# Design review: a nanobody against ArdA

The target was the antirestriction protein ArdA from Eubacteriales.

Target sequence: MDAESNDYRITEMELPFAEEVDEDTTVDRLNDFYYTYESLPADLKEDYGELMCHFTSLEELHQHRHDIIHYSWCKNMADVAKHLLDNDPAFAELDERLARYFDFEAYGQYLDDNGKFIETEHGIYELP

Starting nanobody, numbered sequentially along the chain: EVQLVESGGGLVQAGGSLRLSCVASGITIEGKSLAWYRQPPGNERDWVATIEGDDTDYADSVKGRFTVSRDNAKNTLYLQMNSLEPEDTATYYCWDRTIVIWGQGTLVTVSS

The predicted pose of the binder on its target:
């Protein structure tokens, strides 16, 4: 297996990490990228392109792969706010009548202002 | 109501073994990506191990010593911890970053 045939095959394939591959990339580095990419959780692989906008390298994304929270059912930050508060014991103690009128949009904006959240077509990710 | 309940922690001497359990209710763990985390006293939670399907992944500090597994019929996640070191002392949690619910944890103390 020579480097030329392997490089052409990988370069012509629509690989998620194609941007890190060029003519100088060795077979060993391609194998390293491939194994690193394949070891990512499935959801992170599906949104790889958008996630990589927030990390300097595949290695950095991989380093944080278990610290990235995925709210796959959430369409916006109000949904995230509601989920977090629904699972907060202090919020569960709140009178249901008052909780019904709670402003989840405002709290969602607070979360967004104080954290790293990205919206994708597969929900919202919270980055470390 | 979704709950994750950890158990099996305790005091053990260095070199010893413990097996932790995480019983899930309100969800079915089959097909989920479930993980063990630990929080040493006064420190942040650190990832320990993940199981997704038959695939397992481990933090470098525990590779070869810890084994994650599950029993879908009992809806239970396990962590077998061998060759324990004092540095393994922590409260251990099961977790799924895509369900975003923590359990109460189980304390493991490894004495020298």
């Amino acid at each position: 297996m020579d480097a030329e045939s392997n490089d052409y095959r990988i370069t012509e394939m629509e690989l998620p990490f194609a941007e890190e591959v060029d003519e100088d990339t060795t077979v060993d580095r391609l194998n390293d990228f491939y194994y690193t990419y394949e070891s990512l959780p499935a959801d992170l692989k599906e949104d790889y392109g958008e996630l990589m906008c927030h990390f300097t390298s595949l290695e950095e994304l991989h380093q944080h792969r278990h610290d990235i929270i995925h709210y796959s059912w959430c369409k916006n930050m109000a949904d995230v706010a509601k989920h977090l508060l629904d699972n907060d014991p202090a919020f569960a103690e709140l009178d249901e009548r008052l909780a019904r009128y709670f402003d989840f949009e405002a709290y969602g904006q607070y979360l967004d202002d104080n954290g790293k959240f990205i919206e994708t077509e597969h929900g919202i990710y919270e980055l470390p | 109501e979704v709950q994750l309940v950890e158990s099996g922690g305790g005091l053990v001497q260095a070199g010893g073994s413990l097996r932790l359990s995480c019983v899930a209710s309100g969800i079915t763990i089959e097909g989920k990506s479930l993980a063990w985390y630990r929080q040493p006293p006064g420190n942040e939670r650190d990832w320990v191990a993940t199981i997704e399907g038959d695939d397992t992944d481990y933090a470098d500090s525990v590779k070869g010593r810890f084994t994650v597994s599950r029993d879908n019929a009992k809806n239970t996640l396990y962590l077998q911890m061998n060759s324990l070191e004092p540095e393994d002392t922590a409260t251990y949690y099961c977790w799924d970053r895509t369900i975003v619910i923590w359990g109460q944890g189980t304390l493991v103390t490894v004495s020298s």

All structures and effects described here were computed, and none was measured by experiment.

## Round 1: glutamate 52 to histidine

With glutamate 52 swapped to histidine, the binder was predicted to attach about as firmly as before. In CDR2, Glu52 had only grazed the target's Pro41 and Ala42, whereas His52 rested against Pro41. The closer contact brought no clear benefit, so the starting design stayed.

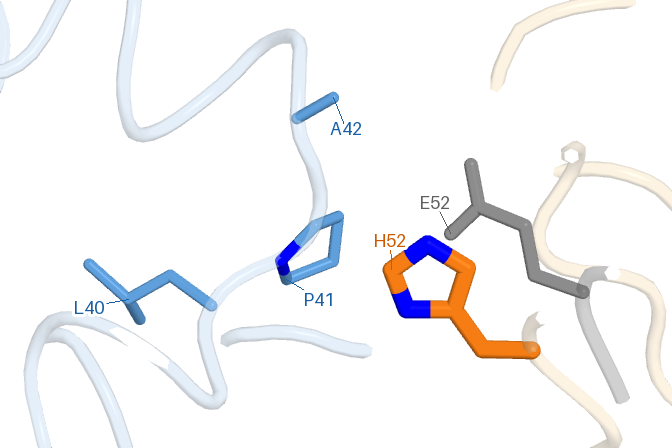
Glutamate 52 to histidine, with the old side chain gray, the new one orange, and target Leu40, Pro41 and Ala42 blue. In every panel, a dashed line is a polar contact in that particular model; a bond that most other predictions lack is treated as absent in the text.

## Round 2: arginine 97 to valine

Arginine 97 to valine was tried, and modelled binding dropped sharply. This CDR3 arginine had lain against the target's Pro41 and Leu44, formed a salt bridge with Asp43, and hydrogen-bonded to the backbone of Ile68 and, through its own backbone, to that of His70. The variant could not be placed reliably, perhaps because valine lacks arginine's reach and polar tip.

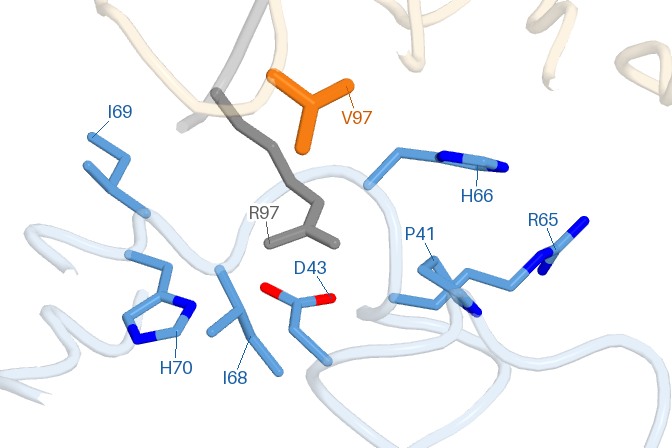
Arginine 97 to valine, overlaid on the earlier pose near target Pro41, Asp43, Ile68 and His70.

## Round 3: arginine 97 to leucine

Arginine 97 to leucine appeared to compromise predicted binding severely. No dependable pose emerged. Leucine is longer than valine but equally nonpolar, suggesting that hydrophobic bulk could not replace arginine's polar contacts.

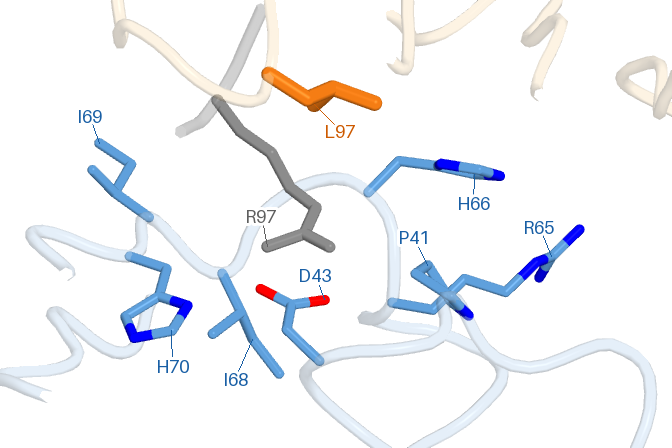
Arginine 97 to leucine, overlaid on the earlier pose near target Pro41, Asp43, Ile68 and His70.

## Round 4: aspartate 57 to arginine, threonine 98 to asparagine, isoleucine 99 to leucine

Together, these swaps greatly reduced computed binding and left the pose uncertain. In CDR2, Asp57 had formed a salt bridge with target Arg65. In CDR3, Thr98 had brushed target Asp43, His70 and Trp73, and the Ile99 backbone had hydrogen-bonded to target His83. Repulsion between the arginines was plausible, but no single swap could be blamed.

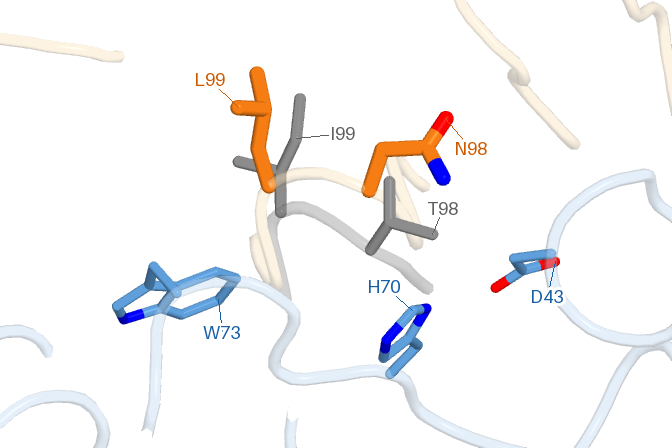
Threonine 98 to asparagine and isoleucine 99 to leucine, overlaid on the earlier pose near target Asp43, His70 and Trp73.

## Round 5: aspartate 57 to asparagine

With aspartate 57 changed to asparagine, the complex was expected to be about as stable as before. The neutral amide lost the salt bridge to target Arg65 and found no lasting replacement, so that bridge seemed dispensable here. Asp57 was retained.

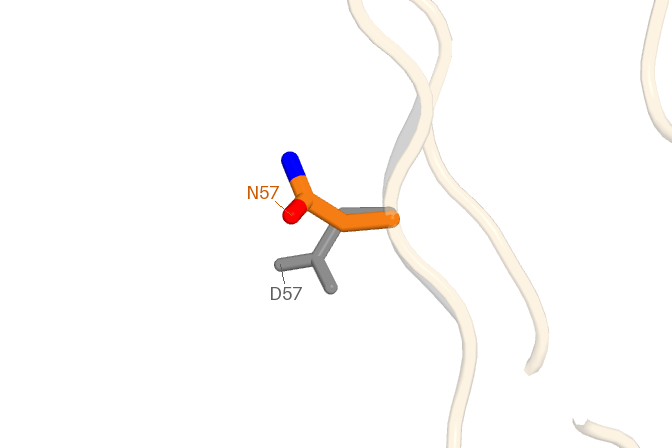
Aspartate 57 to asparagine, with the old binder overlaid on the new pose and no target residue close enough to draw.

## Round 6: valine 100 to aspartate

The valine 100 to aspartate variant lost predicted affinity. Val100, in CDR3, had nestled against the target's Ile69 and Tyr71, while the variant had no trustworthy pose. Burying a charge against those largely nonpolar side chains was probably costly.

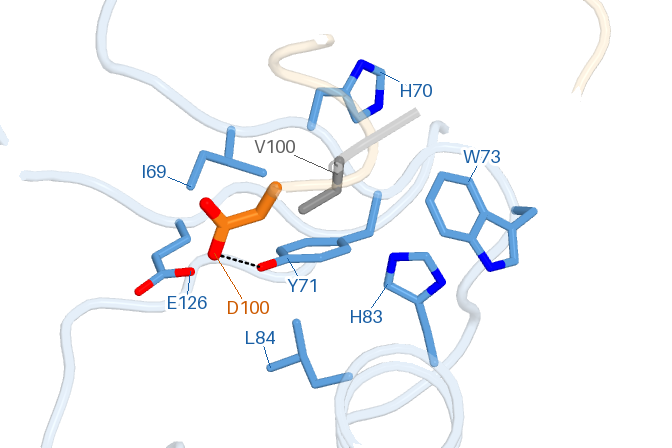
Valine 100 to aspartate among target Ile69, Tyr71, Trp73 and His83.

## Round 7: threonine 98 to asparagine

Carrying threonine 98 to asparagine alone, the binder was predicted to attach less firmly. Thr98 had only skimmed target Asp43, His70 and Trp73, yet the variant's placement became doubtful. Such light contacts did not explain the loss.

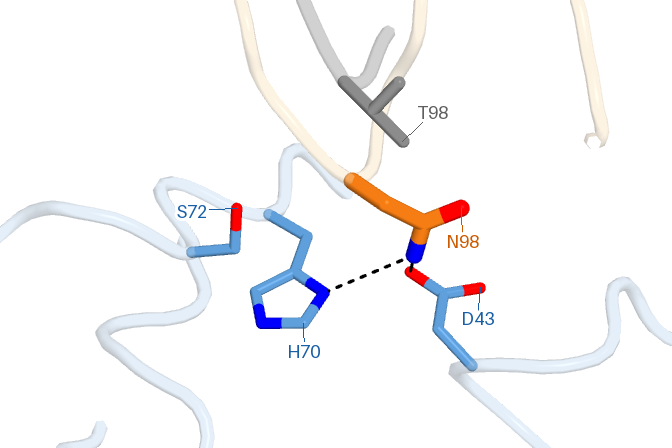
Threonine 98 to asparagine near target Asp43, His70 and Ser72.

## Round 8: threonine 50 to valine

When threonine 50 to valine was tried, modelled binding rose. Thr50, in CDR2, had both leaned on target His66 and hydrogen-bonded to it, and Val50 kept only the packing. Valine has a similar shape with a methyl in place of the hydroxyl, so a nonpolar surface may have suited the histidine ring better. This became the best design so far.

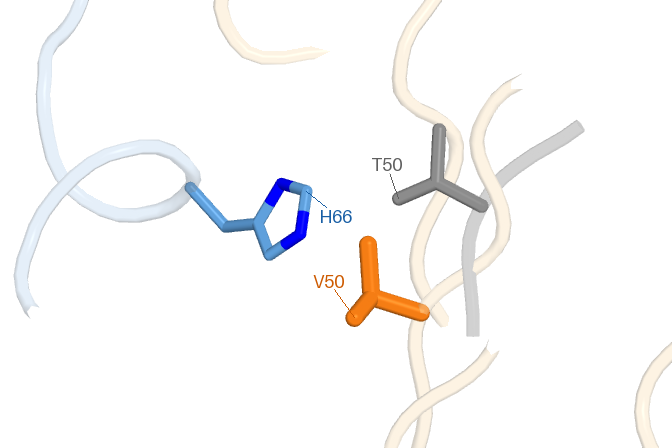
Threonine 50 to valine beside target His66.

## Round 9: valine 100 to tryptophan

Valine 100 to tryptophan appeared to weaken predicted binding drastically. Val100 had sat against target Ile69 and Tyr71, with its backbone hydrogen-bonded to target His83. The variant gave no convincing pose, possibly because the indole ring was too large for the site.

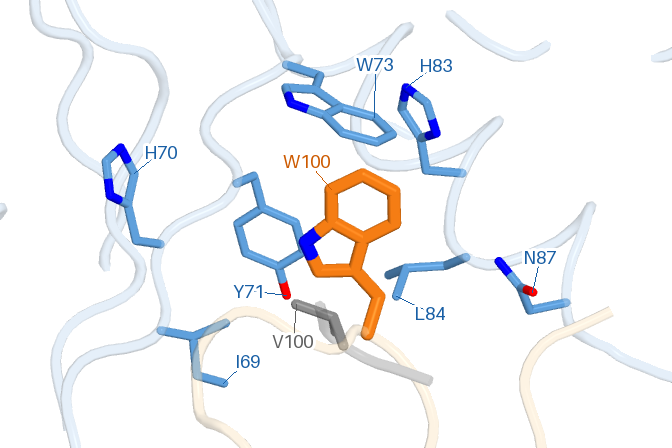
Valine 100 to tryptophan among target Ile69, Tyr71, Trp73 and His83.

## Round 10: valine 100 to proline

In this binder, valine 100 to proline left computed binding essentially unaltered. Proline, which has no backbone NH, lost the hydrogen bond to target His83 but still fitted against Ile69 and Tyr71. Compact nonpolar packing therefore seemed to matter more than that bond. Val100 stayed.

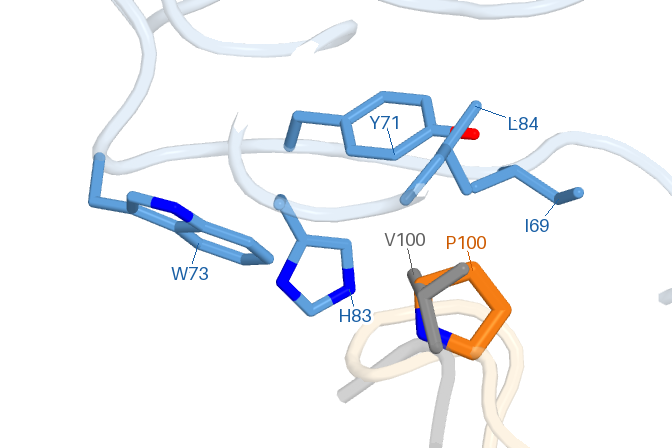
Valine 100 to proline among target Ile69, Tyr71 and His83.

## Round 11: lysine 32 to histidine

Once lysine 32 was swapped to histidine, the complex was predicted to be much more stable. Neither residue at this CDR1 position touched the target consistently. Elsewhere, Val100 gained packing against target Trp73, Val50 lost its packing against target His66, and Arg97 lost its contact with target Leu44 and its hydrogen bond to the Ile68 backbone.

These changes did not readily explain so large a gain, which may have been indirect. His32 joined Val50 in the best design so far.

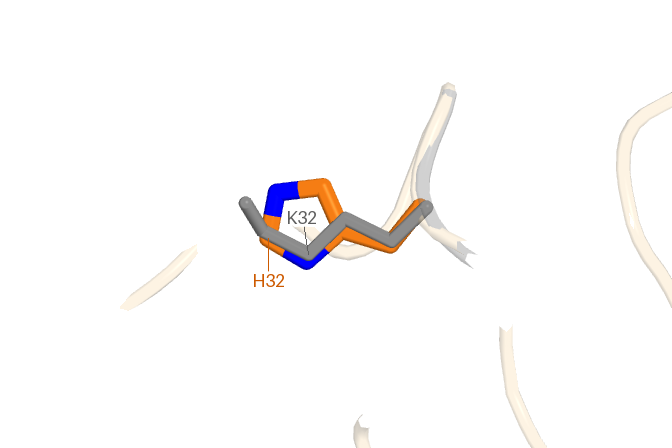
Lysine 32 to histidine, with the old binder overlaid on the new pose and no target residue close enough to draw.

## Round 12: serine 33 to threonine

The serine 33 to threonine variant roughly kept the predicted affinity of the best design so far. This CDR1 position made no persistent target contact with or without the added methyl, and the swap was not adopted in this round.

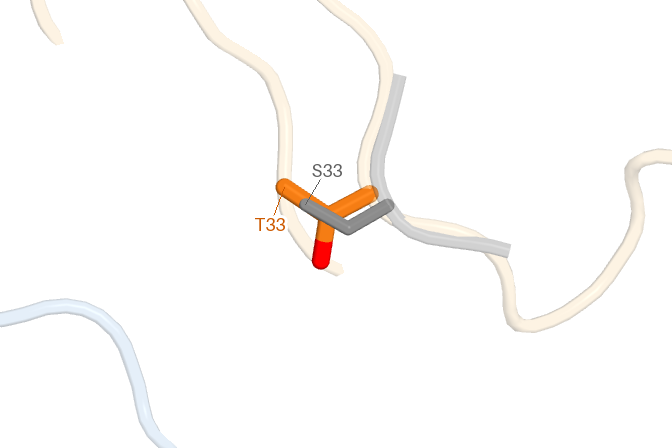
Serine 33 to threonine, with no target residue near enough to show.

## Round 13: valine 100 to tyrosine

With valine 100 changed to tyrosine, the binder was expected to attach far less firmly. Valine's packing against target Ile69, Tyr71 and Trp73 and its backbone bond to His83 gave way to an uncertain pose. As with tryptophan, an aromatic ring probably overfilled the space.

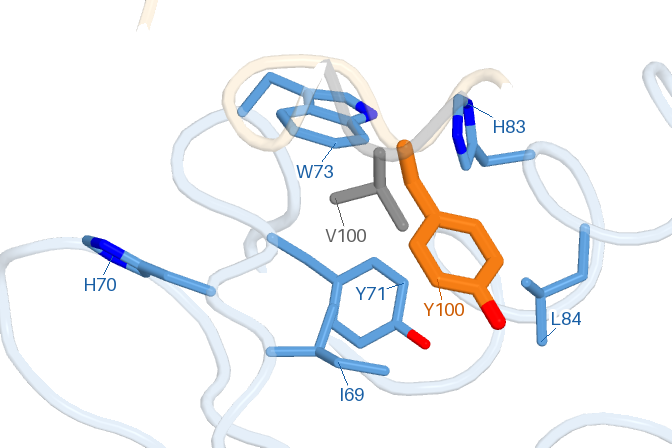
Valine 100 to tyrosine among target Ile69, Tyr71, Trp73 and His83.

## Round 14: glutamate 52 to serine

Glutamate 52 to serine was tried, and modelled binding fell steeply. Glu52 had scarcely reached target Ala42, so its contacts did not explain why the variant lacked a reliable pose. Histidine had been tolerated in the starting design, hinting that size mattered more than charge.

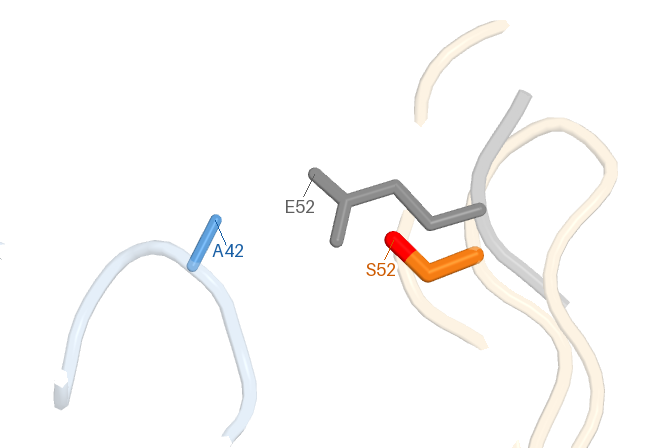
Glutamate 52 to serine near target Ala42.

## Round 15: arginine 97 to leucine

Now alongside His32 and Val50, arginine 97 to leucine appeared to impair predicted binding heavily. Arg97 had lain against target Pro41 and paired with Asp43. The variant took a different pose, with Leu97 against target Phe102, suggesting that arginine helped determine where the binder sat.

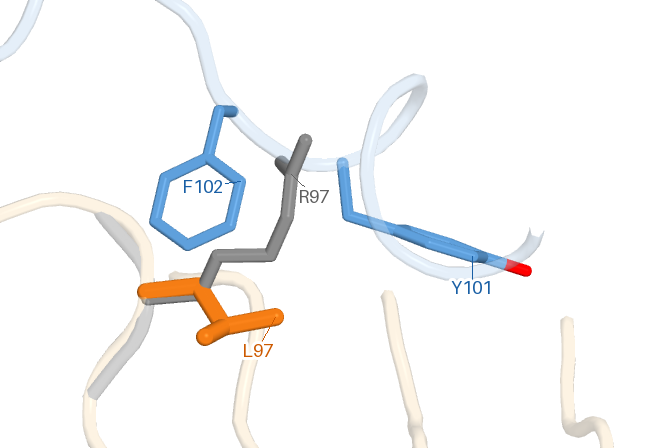
Arginine 97 to leucine near target Tyr101 and Phe102, with the old binder overlaid on the new pose.

## Round 16: threonine 98 to serine

Threonine 98 to serine made little difference to computed binding. Thr98 had lightly touched target His70, Ser72 and Trp73, while Ser98 grazed only Trp73, and the binder's Val100 gained packing against target His83. Given the result with asparagine, a small hydroxyl side chain seemed to suit this position. Thr98 was kept.

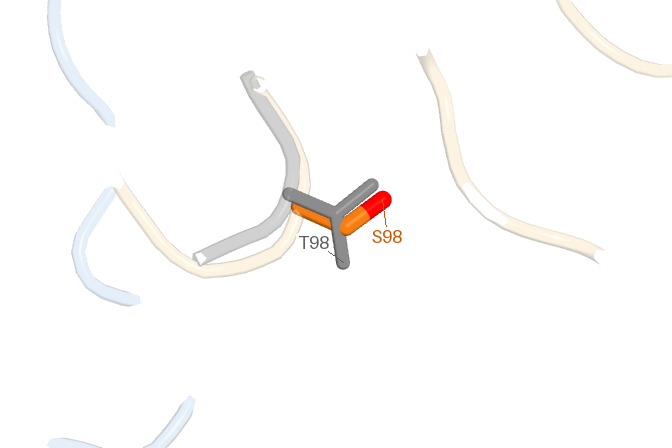
Threonine 98 to serine, with no target residue near enough to show.

## Round 17: aspartate 57 to serine, tryptophan 95 to proline, threonine 98 to lysine

With these swaps, the complex was predicted to be far less stable. Asp57 had paired with target Arg65, Trp95 in CDR3 had rested on target Ile69, and Thr98 had skirted target His70, Ser72 and Trp73. No credible pose remained. Proline may have distorted the base of CDR3, but its effect could not be separated from the others.

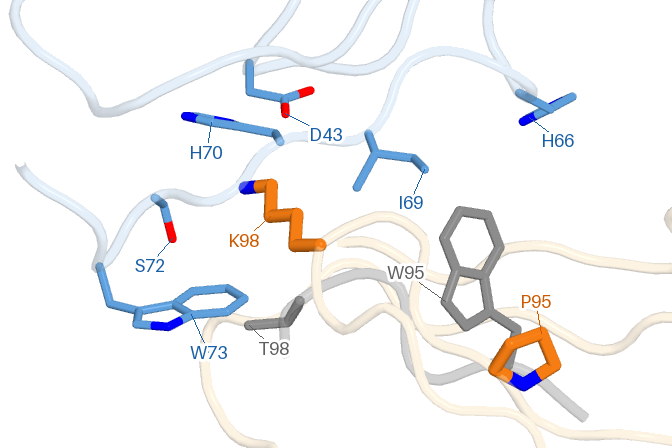
Threonine 98 to lysine and tryptophan 95 to proline near target Ile69, His70, Ser72 and Trp73.

## Round 18: threonine 28 to aspartate, serine 33 to threonine, tryptophan 95 to leucine

The variant with these swaps gained predicted affinity. CDR1 positions 28 and 33 had no regular target contact before or after, and the smaller Leu95 only brushed target Ile69, where Trp95 had packed.

The pose shifted, bringing more contact with target His66: Val50 met it again, Asp57 hydrogen-bonded to it, and Arg97 bonded to its backbone. Arg97 also gave up target Pro41 and the Asp43 salt bridge. Less bulk at position 95 might have allowed the shift, but no swap could be credited alone. All were carried forward.

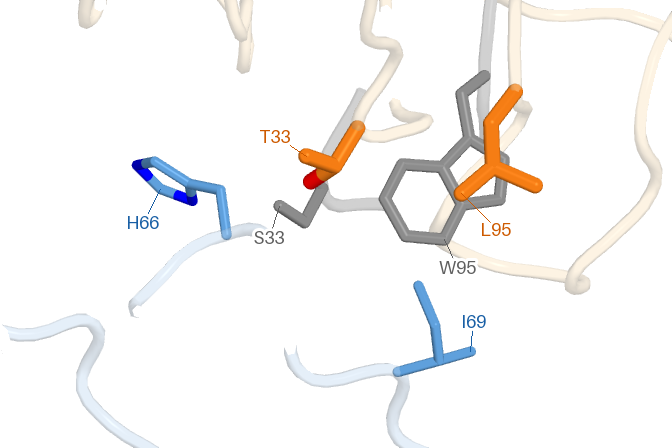
Tryptophan 95 to leucine and serine 33 to threonine, shown with target His66 and Ile69.

## The final design and what the predictions favored

The overall best design carried Asp28, His32, Thr33, Val50 and Leu95, and was predicted to bind far better than the start, with a confidently modelled interface.

Final sequence: EVQLVESGGGLVQAGGSLRLSCVASGIDIEGHTLAWYRQPPGNERDWVAVIEGDDTDYADSVKGRFTVSRDNAKNTLYLQMNSLEPEDTATYYCLDRTIVIWGQGTLVTVSS

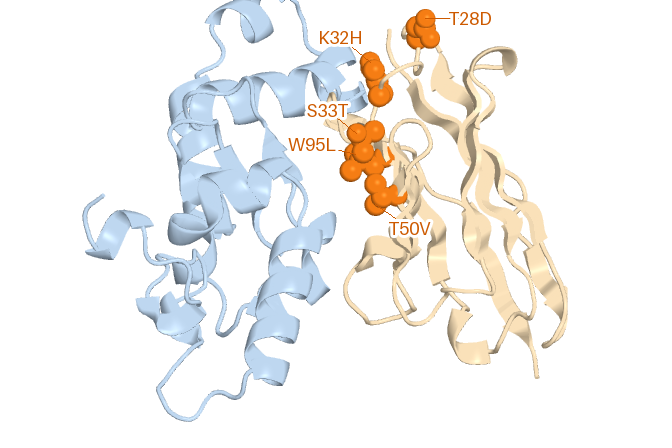
The whole final complex, with the target pale blue, the binder pale orange and side chains that differ from the start as orange spheres.

The predictions favored a binder that surrounded target His66. Framework Tyr37 hydrogen-bonded to its backbone, while Trp47, Val50, Asp57 and Arg97 packed around it. Trp47 also lay against target Arg65 and Asp67 and hydrogen-bonded to Gln63 and Asp67. Binder Asp46 sat near target Asp67, a possible repulsion that went untested. Further along, binder Val100 covered target Ile69, Tyr71 and Trp73, the Ile99 and Val100 backbones bonded to target His83, and Ile101 met target Asn87.

The preferred side chains were arginine at 97, nonpolar valine at 50, compact valine or proline at 100, threonine or serine at 98 and, for unclear reasons, histidine at 32. Individual salt bridges seemed expendable. The predictions argued against aliphatic replacements at 97, aspartate or large aromatics at 100, asparagine at 98 and serine at 52, even though those last positions hardly touched ArdA.